# Mutations at a Nanobody–TumE Interface, Trial by Trial

The target is a TumE family protein of a toxin-antitoxin system, from Halorussus.

Target sequence: MNLENNPRFEFRDGSFVEVSVTRVPESQIHDLGIKYSFQFVNPDGTPVLRYDNAHGVHERHEGDGDGAPIEYEGNVEAHLERFFDEVEELRR

Starting nanobody, the first reference, numbered sequentially along the chain: QVQLQESGGGLVQAGGSLRLSCAASGSDVGNHMITWYRQAPGKQREWVATMTRSENKFYASSVEGRFTLSRDNAKNTVYLQMNSLKPEDTAVYYCNLWRDIIDYWGQGTQVTVSS

A model of the two together, with the target as the first chain:
């Protein structure tokens, strides 16, 4: 997943997925040493779905809403796959 | 050590077809996300298609409907079937495997589509 050079996965209708995964120092906020953000965005730039751990917990956001806790899939790769699975459901 | 080798590129006329292969060793293709990218001369590398471990498949707008991903776990290989090729599909095609937040790349295979 070439996140540094091509962070966007753009679909035919102009919607896209943007993925960011970064190694960071381990801390109470990022106890896994990883900071991630997965985002699915409408063609007009409005958000549809986001997974992130920016605030030290694994969160799922719908639209512009506040984050709700989400179970972490045990590793970031599996977590990204869950995100893509949900995107596929939303795109139907 | 994870190694990827792309093959199946070549010269083809517009409207023709090619099948690219990405053969892996050191990791199972069925356990990781596999992505195809391409890079034309003077352009940035662009996303082409992604297959997840559960075989969900996503395609860039420029190739959707013409390109198809598939996987053969017994051969540890992912395929990109490219149909209805256009001159703008001319590029070096790269396979990428993402494991433990590390990108593993092949060396690429050249696809040239003549008008």
């Amino acid at each position: 997943m070439n996140l540094e050079n091509n962070p966007r996965f753009e679909f035919r209708d102009g919607s896209f997925v943007e993925v960011s995964v970064t190694r960071v120092p381990e801390s109470q906020i990022h106890d896994l040493g990883i900071k991630y953000s997965f985002q699915f965005v409408n063609p007009d730039g409005t958000p549809v779905l986001r997974y992130d751990n920016a605030h030290g917990v694994h969160e799922r956001h719908e639209g512009d809403g506040d984050g709700a806790p989400i179970e972490y899939e045990g590793n970031v790769e599996a977590h990204l796959e869950r995100f893509f699975d949900e995107v596929e459901e939303l795109r139907r | 050590q994870v190694q990827l080798q792309e093959s199946g590129g070549g010269l083809v006329q517009a409207g023709g077809s090619l099948r690219l292969s990405c053969a892996a060793s050191g990791s199972d293709v069925g356990n990781h996300m596999i992505t195809w990218y391409r890079q034309a001369p003077g352009k940035q590398r662009e996303w082409v298609a992604t297959m997840t471990r559960s075989e969900n498949k996503f395609y860039a707008s420029s190739v959707e409907g013409r390109f198809t991903l598939s996987r053969d776990n017994a051969k540890n290989t992912v395929y990109l079937q490219m149909n209805s090729l256009k001159p703008e599909d001319t590029a070096v095609y790269y396979c990428n495997l993402w494991r433990d937040i590390i990108d593993y790349w092949g060396q690429g295979t050249q696809v040239t589509v003549s008008s």

Structures and binding outcomes alike are computed from predicted interfaces; nothing here has been measured in a laboratory.

## Trial 1: W98H

W98 sits in CDR3, and this trial replaces it with histidine. The predicted effect is strongly negative, so the reference stays as it is. In the reference, W98 lies against a broad nonpolar patch of the target: M1 and L3 in the N-terminal loop, V21 on a strand, and V76, E77 and L80 along a helix. With H98 the model no longer settles on a dependable pose, so no new contacts can be read. A likely reason is polarity, since histidine is a more polar ring than this greasy surface favors.

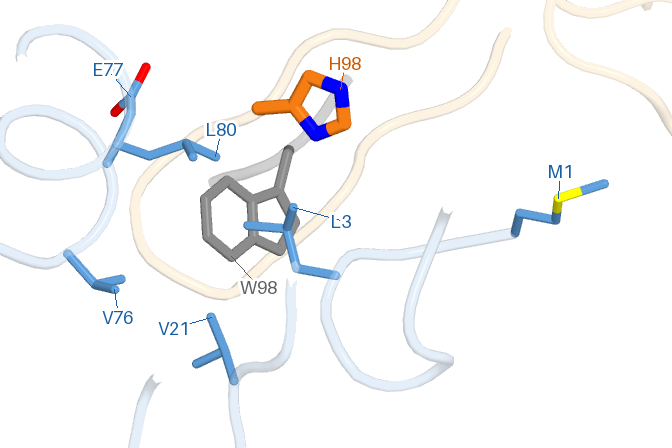
W98H, with the old side chain in gray, the new one in orange and target residues M1, L3, V21, V76, E77 and L80 in blue. The close-ups each come from a single predicted structure, whose polar contacts are dashed; the text follows the consensus of the predictions, so the two can differ.

## Trial 2: D103S

The mutation turns D103, also in CDR3, into serine. It is expected to reduce affinity, and the reference is kept. The D103 side chain hydrogen-bonds to the backbone of the target's M1 and N2 and rests against M1. S103 only grazes M1, N2 and L3. Around it, Y37 loses its contact with N2 and W98 its contact with M1, while the backbone of D100 switches its hydrogen bond from R23 to E77. Serine is polar too, but it is shorter and uncharged, which probably leaves it a poor stand-in for aspartate here.

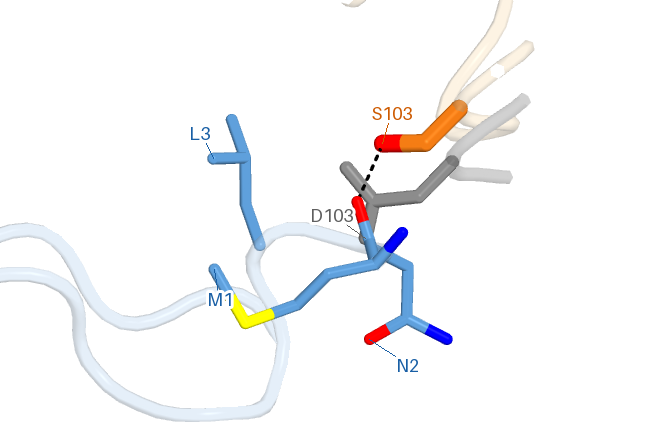
D103S beside target residues M1, N2 and L3.

## Trial 3: F58V

F58 belongs to CDR2, and valine takes its place. The predicted effect is strongly negative; the reference does not change. F58 sets its ring against F11, on a target strand, and against F84 and E88, on the helix. With V58 the model finds no pose it can trust, so the mutant's own contacts cannot be compared. The loss of the aromatic ring facing two target phenylalanines is a plausible cause.

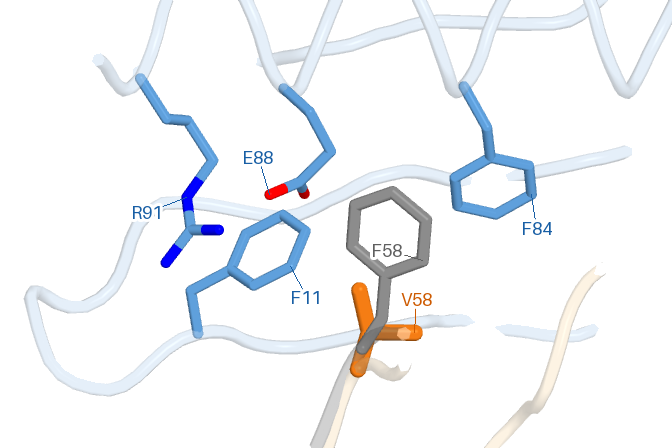
F58V near target residues F11, F84, E88 and R91.

## Trial 4: H32R

Here H32, in CDR1, becomes arginine. The predicted effect is positive, and H32R is carried forward into the new reference. H32 hydrogen-bonds to the target's helix residue E77 and lies against it; R32 forms a salt bridge with E77 instead. The surroundings also shift. M33 gives up a backbone hydrogen bond to E77, R53 loses its salt bridge with E81, and S54 loses a hydrogen bond to E81. D100 gains a backbone hydrogen bond to E77, though its own negative charge now sits close to that glutamate. The gain presumably comes from pairing a full positive charge with an acidic residue, and it appears to outweigh those losses.

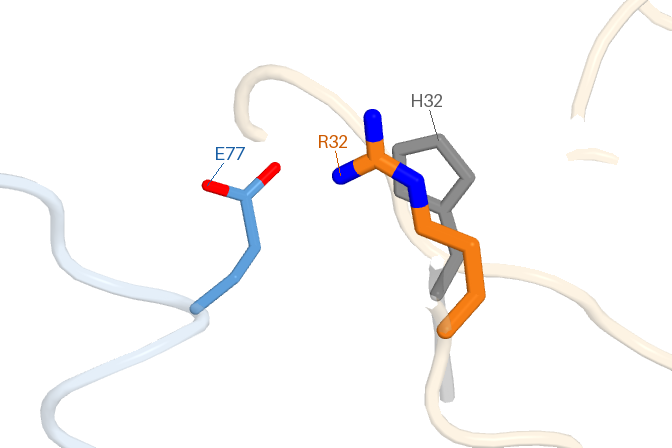
H32R facing target residue E77.

## Trial 5: F58Y

This mutation gives F58 a hydroxyl group, making it tyrosine. It is expected to reduce affinity severely, and the reference holds. F58 still lies against the target's F11, F84 and E88 before the change. Afterward the prediction yields no reliable pose, so there are no contacts to explain the result directly. Tyrosine keeps the aromatic ring, so a ring alone is not enough; the added polar group may be unwelcome beside F11 and F84.

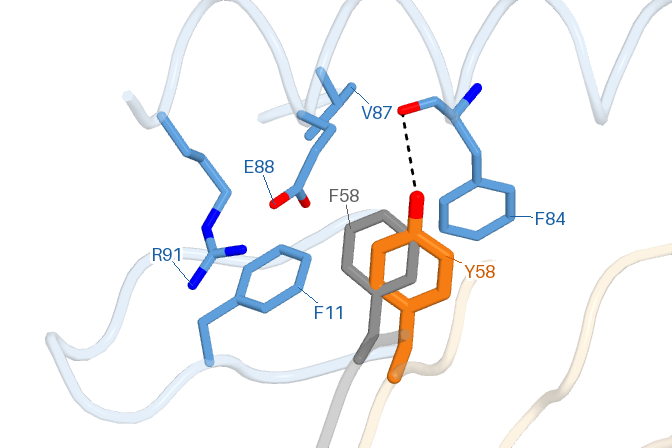
F58Y near target residues F11, F84, V87, E88 and R91.

## Trial 6: T50S

T50, in CDR2, is exchanged for serine, a loss of one methyl group. The predicted effect is negative, and the reference remains. Both T50 and S50 only brush the target's strand residue F9, so the position's own contacts do not account for the result. Changes appear nearby: R53 regains a salt bridge with E81, while M33 loses its contacts with L80 and E81. The displaced M33 may contribute, but that is a guess. The regained salt bridge, at least, does not rescue the prediction.

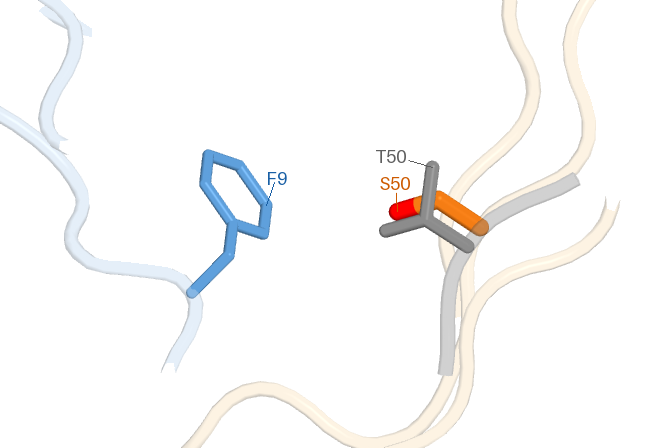
T50S beside target residue F9.

## Trial 7: T35I

T35, at the end of CDR1, becomes isoleucine. Predicted affinity falls sharply, and the reference stands. T35 merely skims the target's M1, whereas I35 reaches F9 and lies against it. I101 also gains a contact with R23. Against these, M33 loses its contact with M1, and Y37 loses both its side-chain hydrogen bond to the M1 backbone and its contact with N2. The bulkier side chain may disturb the neighbors that hold the target's N-terminal loop. A new nonpolar contact is evidently no guarantee of a better prediction.

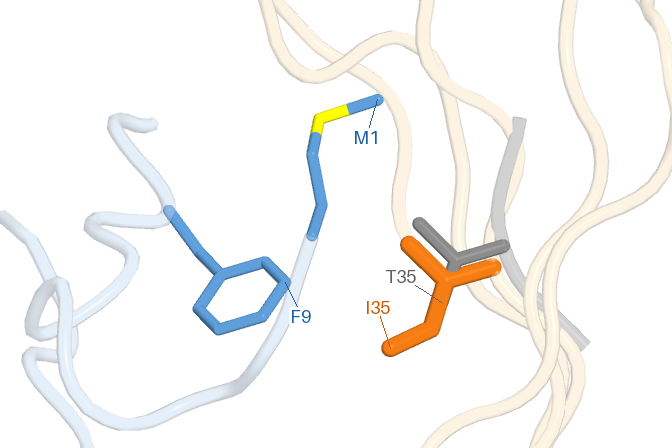
T35I near target residues M1 and F9.

## Trial 8: R53S

The mutation shortens R53, in CDR2, to serine. It is expected to enhance affinity, and R53S joins the reference. Before the change, the R53 backbone hydrogen-bonds to the target's helix residue E81, but its long charged side chain makes no salt bridge there. S53 keeps the backbone bond and adds a side-chain hydrogen bond to E81. A compact side chain seems to suit this spot better than an unpaired arginine; whether the extra hydrogen bond is responsible cannot be told from this change alone.

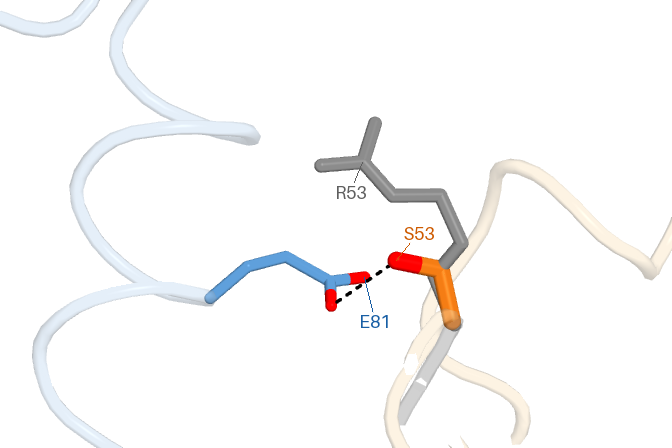
R53S beside target residue E81.

## Trial 9: T35F

Position 35 receives phenylalanine in place of threonine. The predicted effect is positive, and T35F is carried forward. T35 has only a glancing contact with the target's M1; F35 lies against both M1 and F9. Y37 gains a contact with M1 and T52 one with D85, while M33 loses M1 and D103 loses N2. The flat aromatic side chain probably fits between M1 and F9 in a way that isoleucine, also nonpolar, does not match.

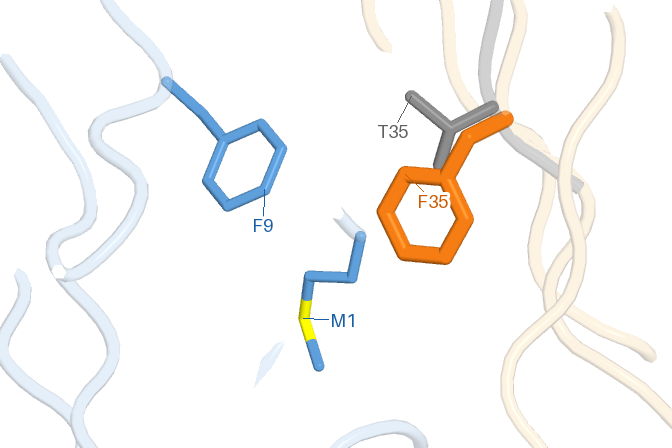
T35F near target residues M1 and F9.

## Trial 10: F35L

Leucine now replaces F35. The predicted effect is strongly negative, and the reference keeps its phenylalanine. F35 touches the target's M1 and F9; L35 retains F9 but loses M1. The damage spreads: Y37 loses its contact with M1, T52 its contact with D85, and the N96 side chain its hydrogen bond to the M1 backbone. Leucine is nonpolar but not aromatic, and this site appears to need the ring.

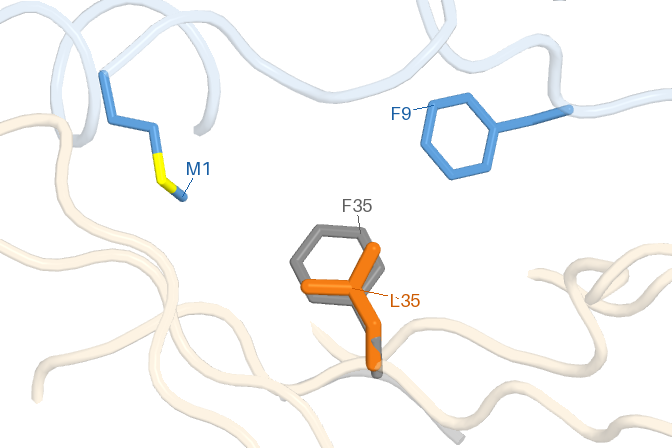
F35L near target residues M1 and F9.

## Trial 11: S53G

S53 loses its side chain altogether and becomes glycine. The predicted effect is neutral, and the reference is left as it is. S53 hydrogen-bonds to the target's E81 through both backbone and side chain; G53 keeps only the backbone bond. The side-chain bond therefore seems to add little to predicted affinity, which suggests that the earlier gain from R53S owes more to removing arginine than to adding serine's hydroxyl.

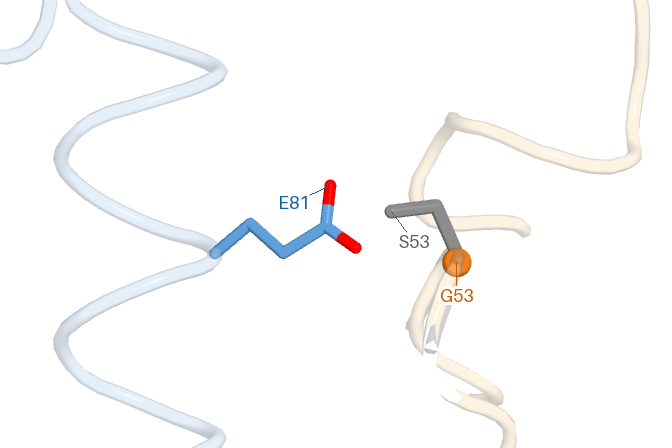
S53G beside target residue E81.

## Trial 12: F58E

Glutamate takes the place of F58. It is expected to reduce affinity greatly, and the reference is retained. F58 rests on the target's F11, F84 and E88. E58 keeps F11 and forms a salt bridge with R91, but loses F84 and E88. Elsewhere, N56 gains a hydrogen bond to E88 and D103 a contact with L3, while F35 and Y37 both lose M1 and T52 loses a hydrogen bond to D85. The new salt bridge does not compensate, probably because a charged side chain is a poor match for the target's phenylalanines.

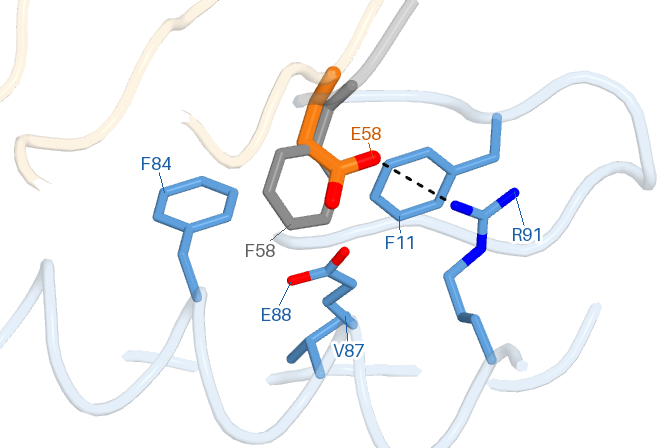
F58E near target residues F11, F84, V87, E88 and R91.

## Trial 13: W98F

W98 is changed to phenylalanine, a smaller aromatic residue. The predicted effect is positive, and W98F enters the reference. W98 covers the target's M1, L3, V21, V76, E77 and L80; F98 keeps M1, L3, V76 and E77 but gives up V21 and L80. I101 picks up V21, and D103 gains a contact with N2. Fewer direct contacts thus accompany a better prediction. The smaller ring, still nonpolar, may let neighboring residues settle closer to the target.

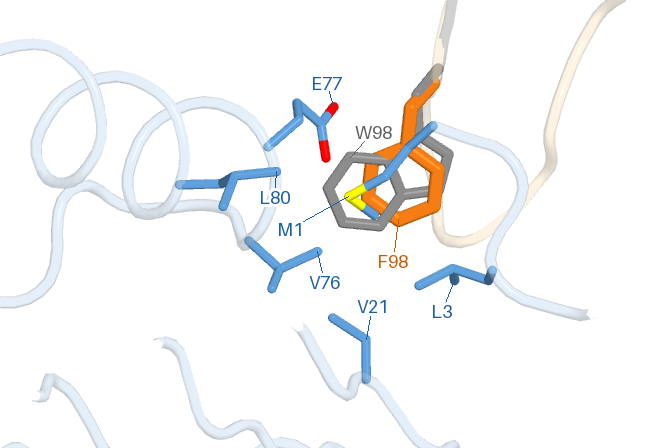
W98F near target residues M1, L3, V21, V76, E77 and L80.

## Trial 14: D103Y

In this trial D103 becomes tyrosine. The predicted effect is strongly negative, and the reference stays put. The D103 side chain now hydrogen-bonds to the backbone of the target's M1, N2 and L3 and touches M1 and N2. Y103 has none of those hydrogen bonds and only lies against L3. Y37 loses its hydrogen bond to the M1 backbone and its contact with N2, and F98 trades M1 for L80. The large ring seems unable to replace a compact, charged side chain that holds the N-terminal loop.

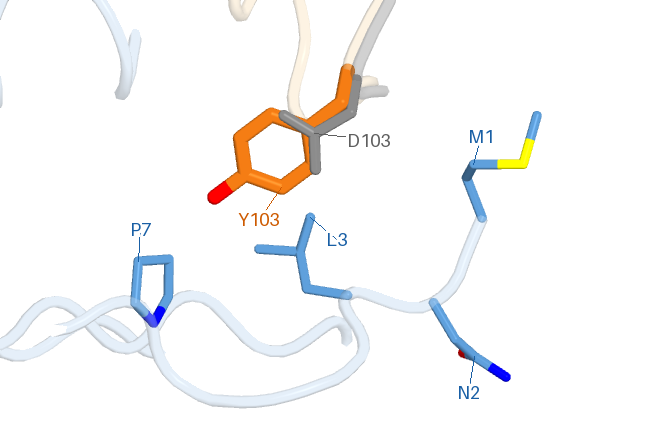
D103Y near target residues M1, N2, L3 and P7.

## Trial 15: F58V on the current reference

F58V returns, this time in a background that carries R32, S53, F35 and F98. Once more the predicted effect is strongly negative, and the reference is unchanged. This model does show contacts: V58 keeps the target's F11 and E88 but loses F84, and T52 loses its contact with D85. Valine is nonpolar yet smaller and without a ring, so it likely fills the space beside F84 poorly.

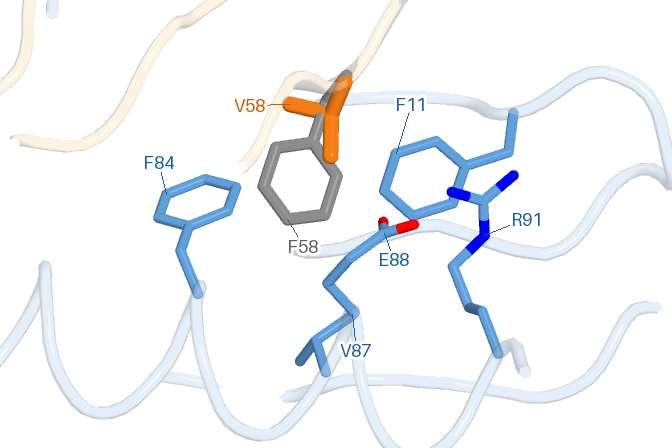
F58V in the current background, near target residues F11, F84, V87, E88 and R91.

## Trial 16: F98D

Aspartate replaces F98. Predicted affinity drops steeply, and the reference keeps F98. Of the target residues F98 touches, M1, L3, V76 and E77, only E77 remains in contact with D98. R32 loses its salt bridge with E77, F35 loses M1, and Y37 loses its hydrogen bond to the M1 backbone. A negative charge suits neither the nonpolar patch nor the acidic E77, which is probably why so much gives way.

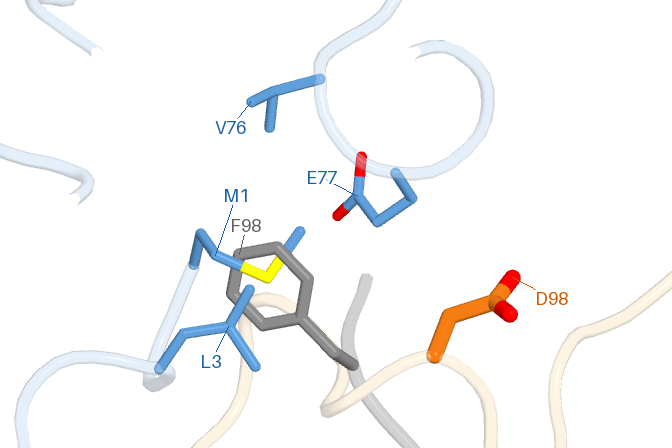
F98D near target residues M1, L3, V76 and E77.

## Trial 17: N31E

N31, in CDR1, becomes glutamate. No real change in affinity is predicted, so the reference is not replaced. Both N31 and E31 come only marginally near the target's E81, and no other contact changes. With so little contact, the new charge probably has little to act on, favorably or otherwise.

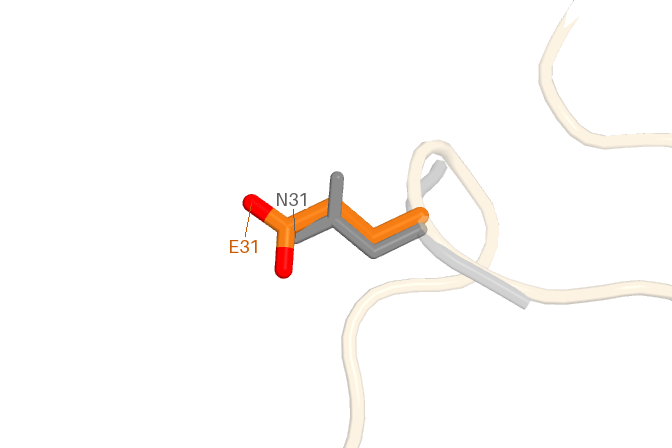
N31E, where no target residue is close enough to be drawn.

## Trial 18: F58I

Isoleucine is placed at position 58. It is expected to reduce affinity, and the reference stands. I58 still touches the same target residues as F58: F11, F84 and E88. The losses lie around it, where W47 loses F11, T52 loses D85 and E64 loses its packing against R12. Isoleucine is bulky and nonpolar but has no ring, so keeping the contacts does not appear to replace what the aromatic side chain provides.

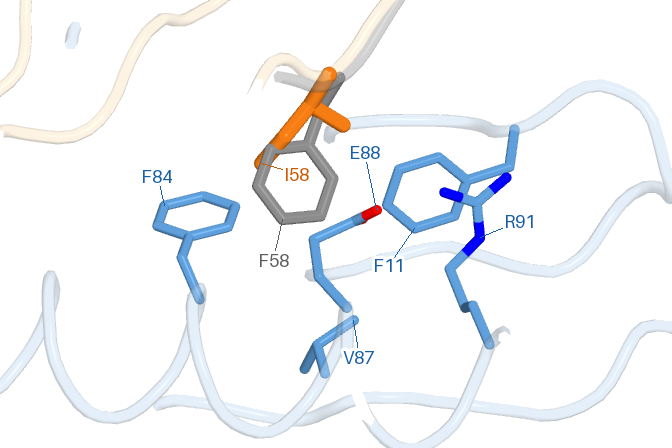
F58I near target residues F11, F84, V87, E88 and R91.

## The best design

The overall best is the reference that carries H32R, R53S, T35F and W98F together. Its predicted improvement over the starting nanobody is large.

Best design: QVQLQESGGGLVQAGGSLRLSCAASGSDVGNRMIFWYRQAPGKQREWVATMTSSENKFYASSVEGRFTLSRDNAKNTVYLQMNSLKPEDTAVYYCNLFRDIIDYWGQGTQVTVSS

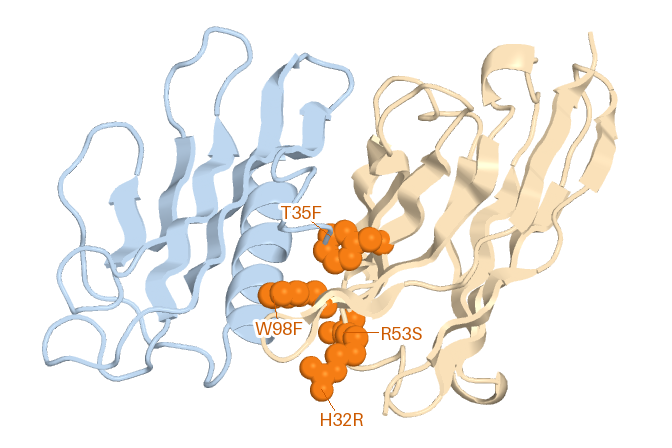
The whole final complex, with the target in pale blue, the binder in pale orange and the side chains that differ from the start as orange spheres.

## What this target wants from a binder

The predictions favor phenylalanine at position 58 above all. It lies against the target's F11, F84 and E88, and valine, tyrosine, glutamate and isoleucine are all predicted to be worse. Neither a nonpolar side chain without a ring, nor a ring with a hydroxyl, nor a salt bridge to R91 makes up for it.

Position 98 favors a nonpolar aromatic residue against M1, L3, V76 and E77. Phenylalanine is predicted to be better than tryptophan, while histidine and aspartate are strongly disfavored. Position 35 also favors phenylalanine, which spans M1 and F9; isoleucine and leucine reach F9 but fare badly.

Position 103 favors aspartate, whose side chain hydrogen-bonds to the backbone of the target's N-terminal loop. Serine is too slight a replacement and tyrosine a worse one. At position 32, arginine is predicted to improve on histidine by pairing with E77, though several neighboring contacts shift with it and no other residue is tried there.

Some positions ask for less. Position 53 favors a small residue: serine and glycine rank alike, and the backbone bond to E81 survives in both. Position 31 tolerates glutamate. Position 50 favors threonine over serine, for reasons the contacts leave unclear.

The broad advice, then, is to set phenylalanines against the target's nonpolar patches, keep aspartate at the N-terminal loop, and offer positive charge to E77. What to avoid is polar or charged side chains at 58 and 98, and ringless ones at 35 and 58. A new contact or salt bridge should not be trusted by itself, since several mutations gain one and are still predicted to bind less well.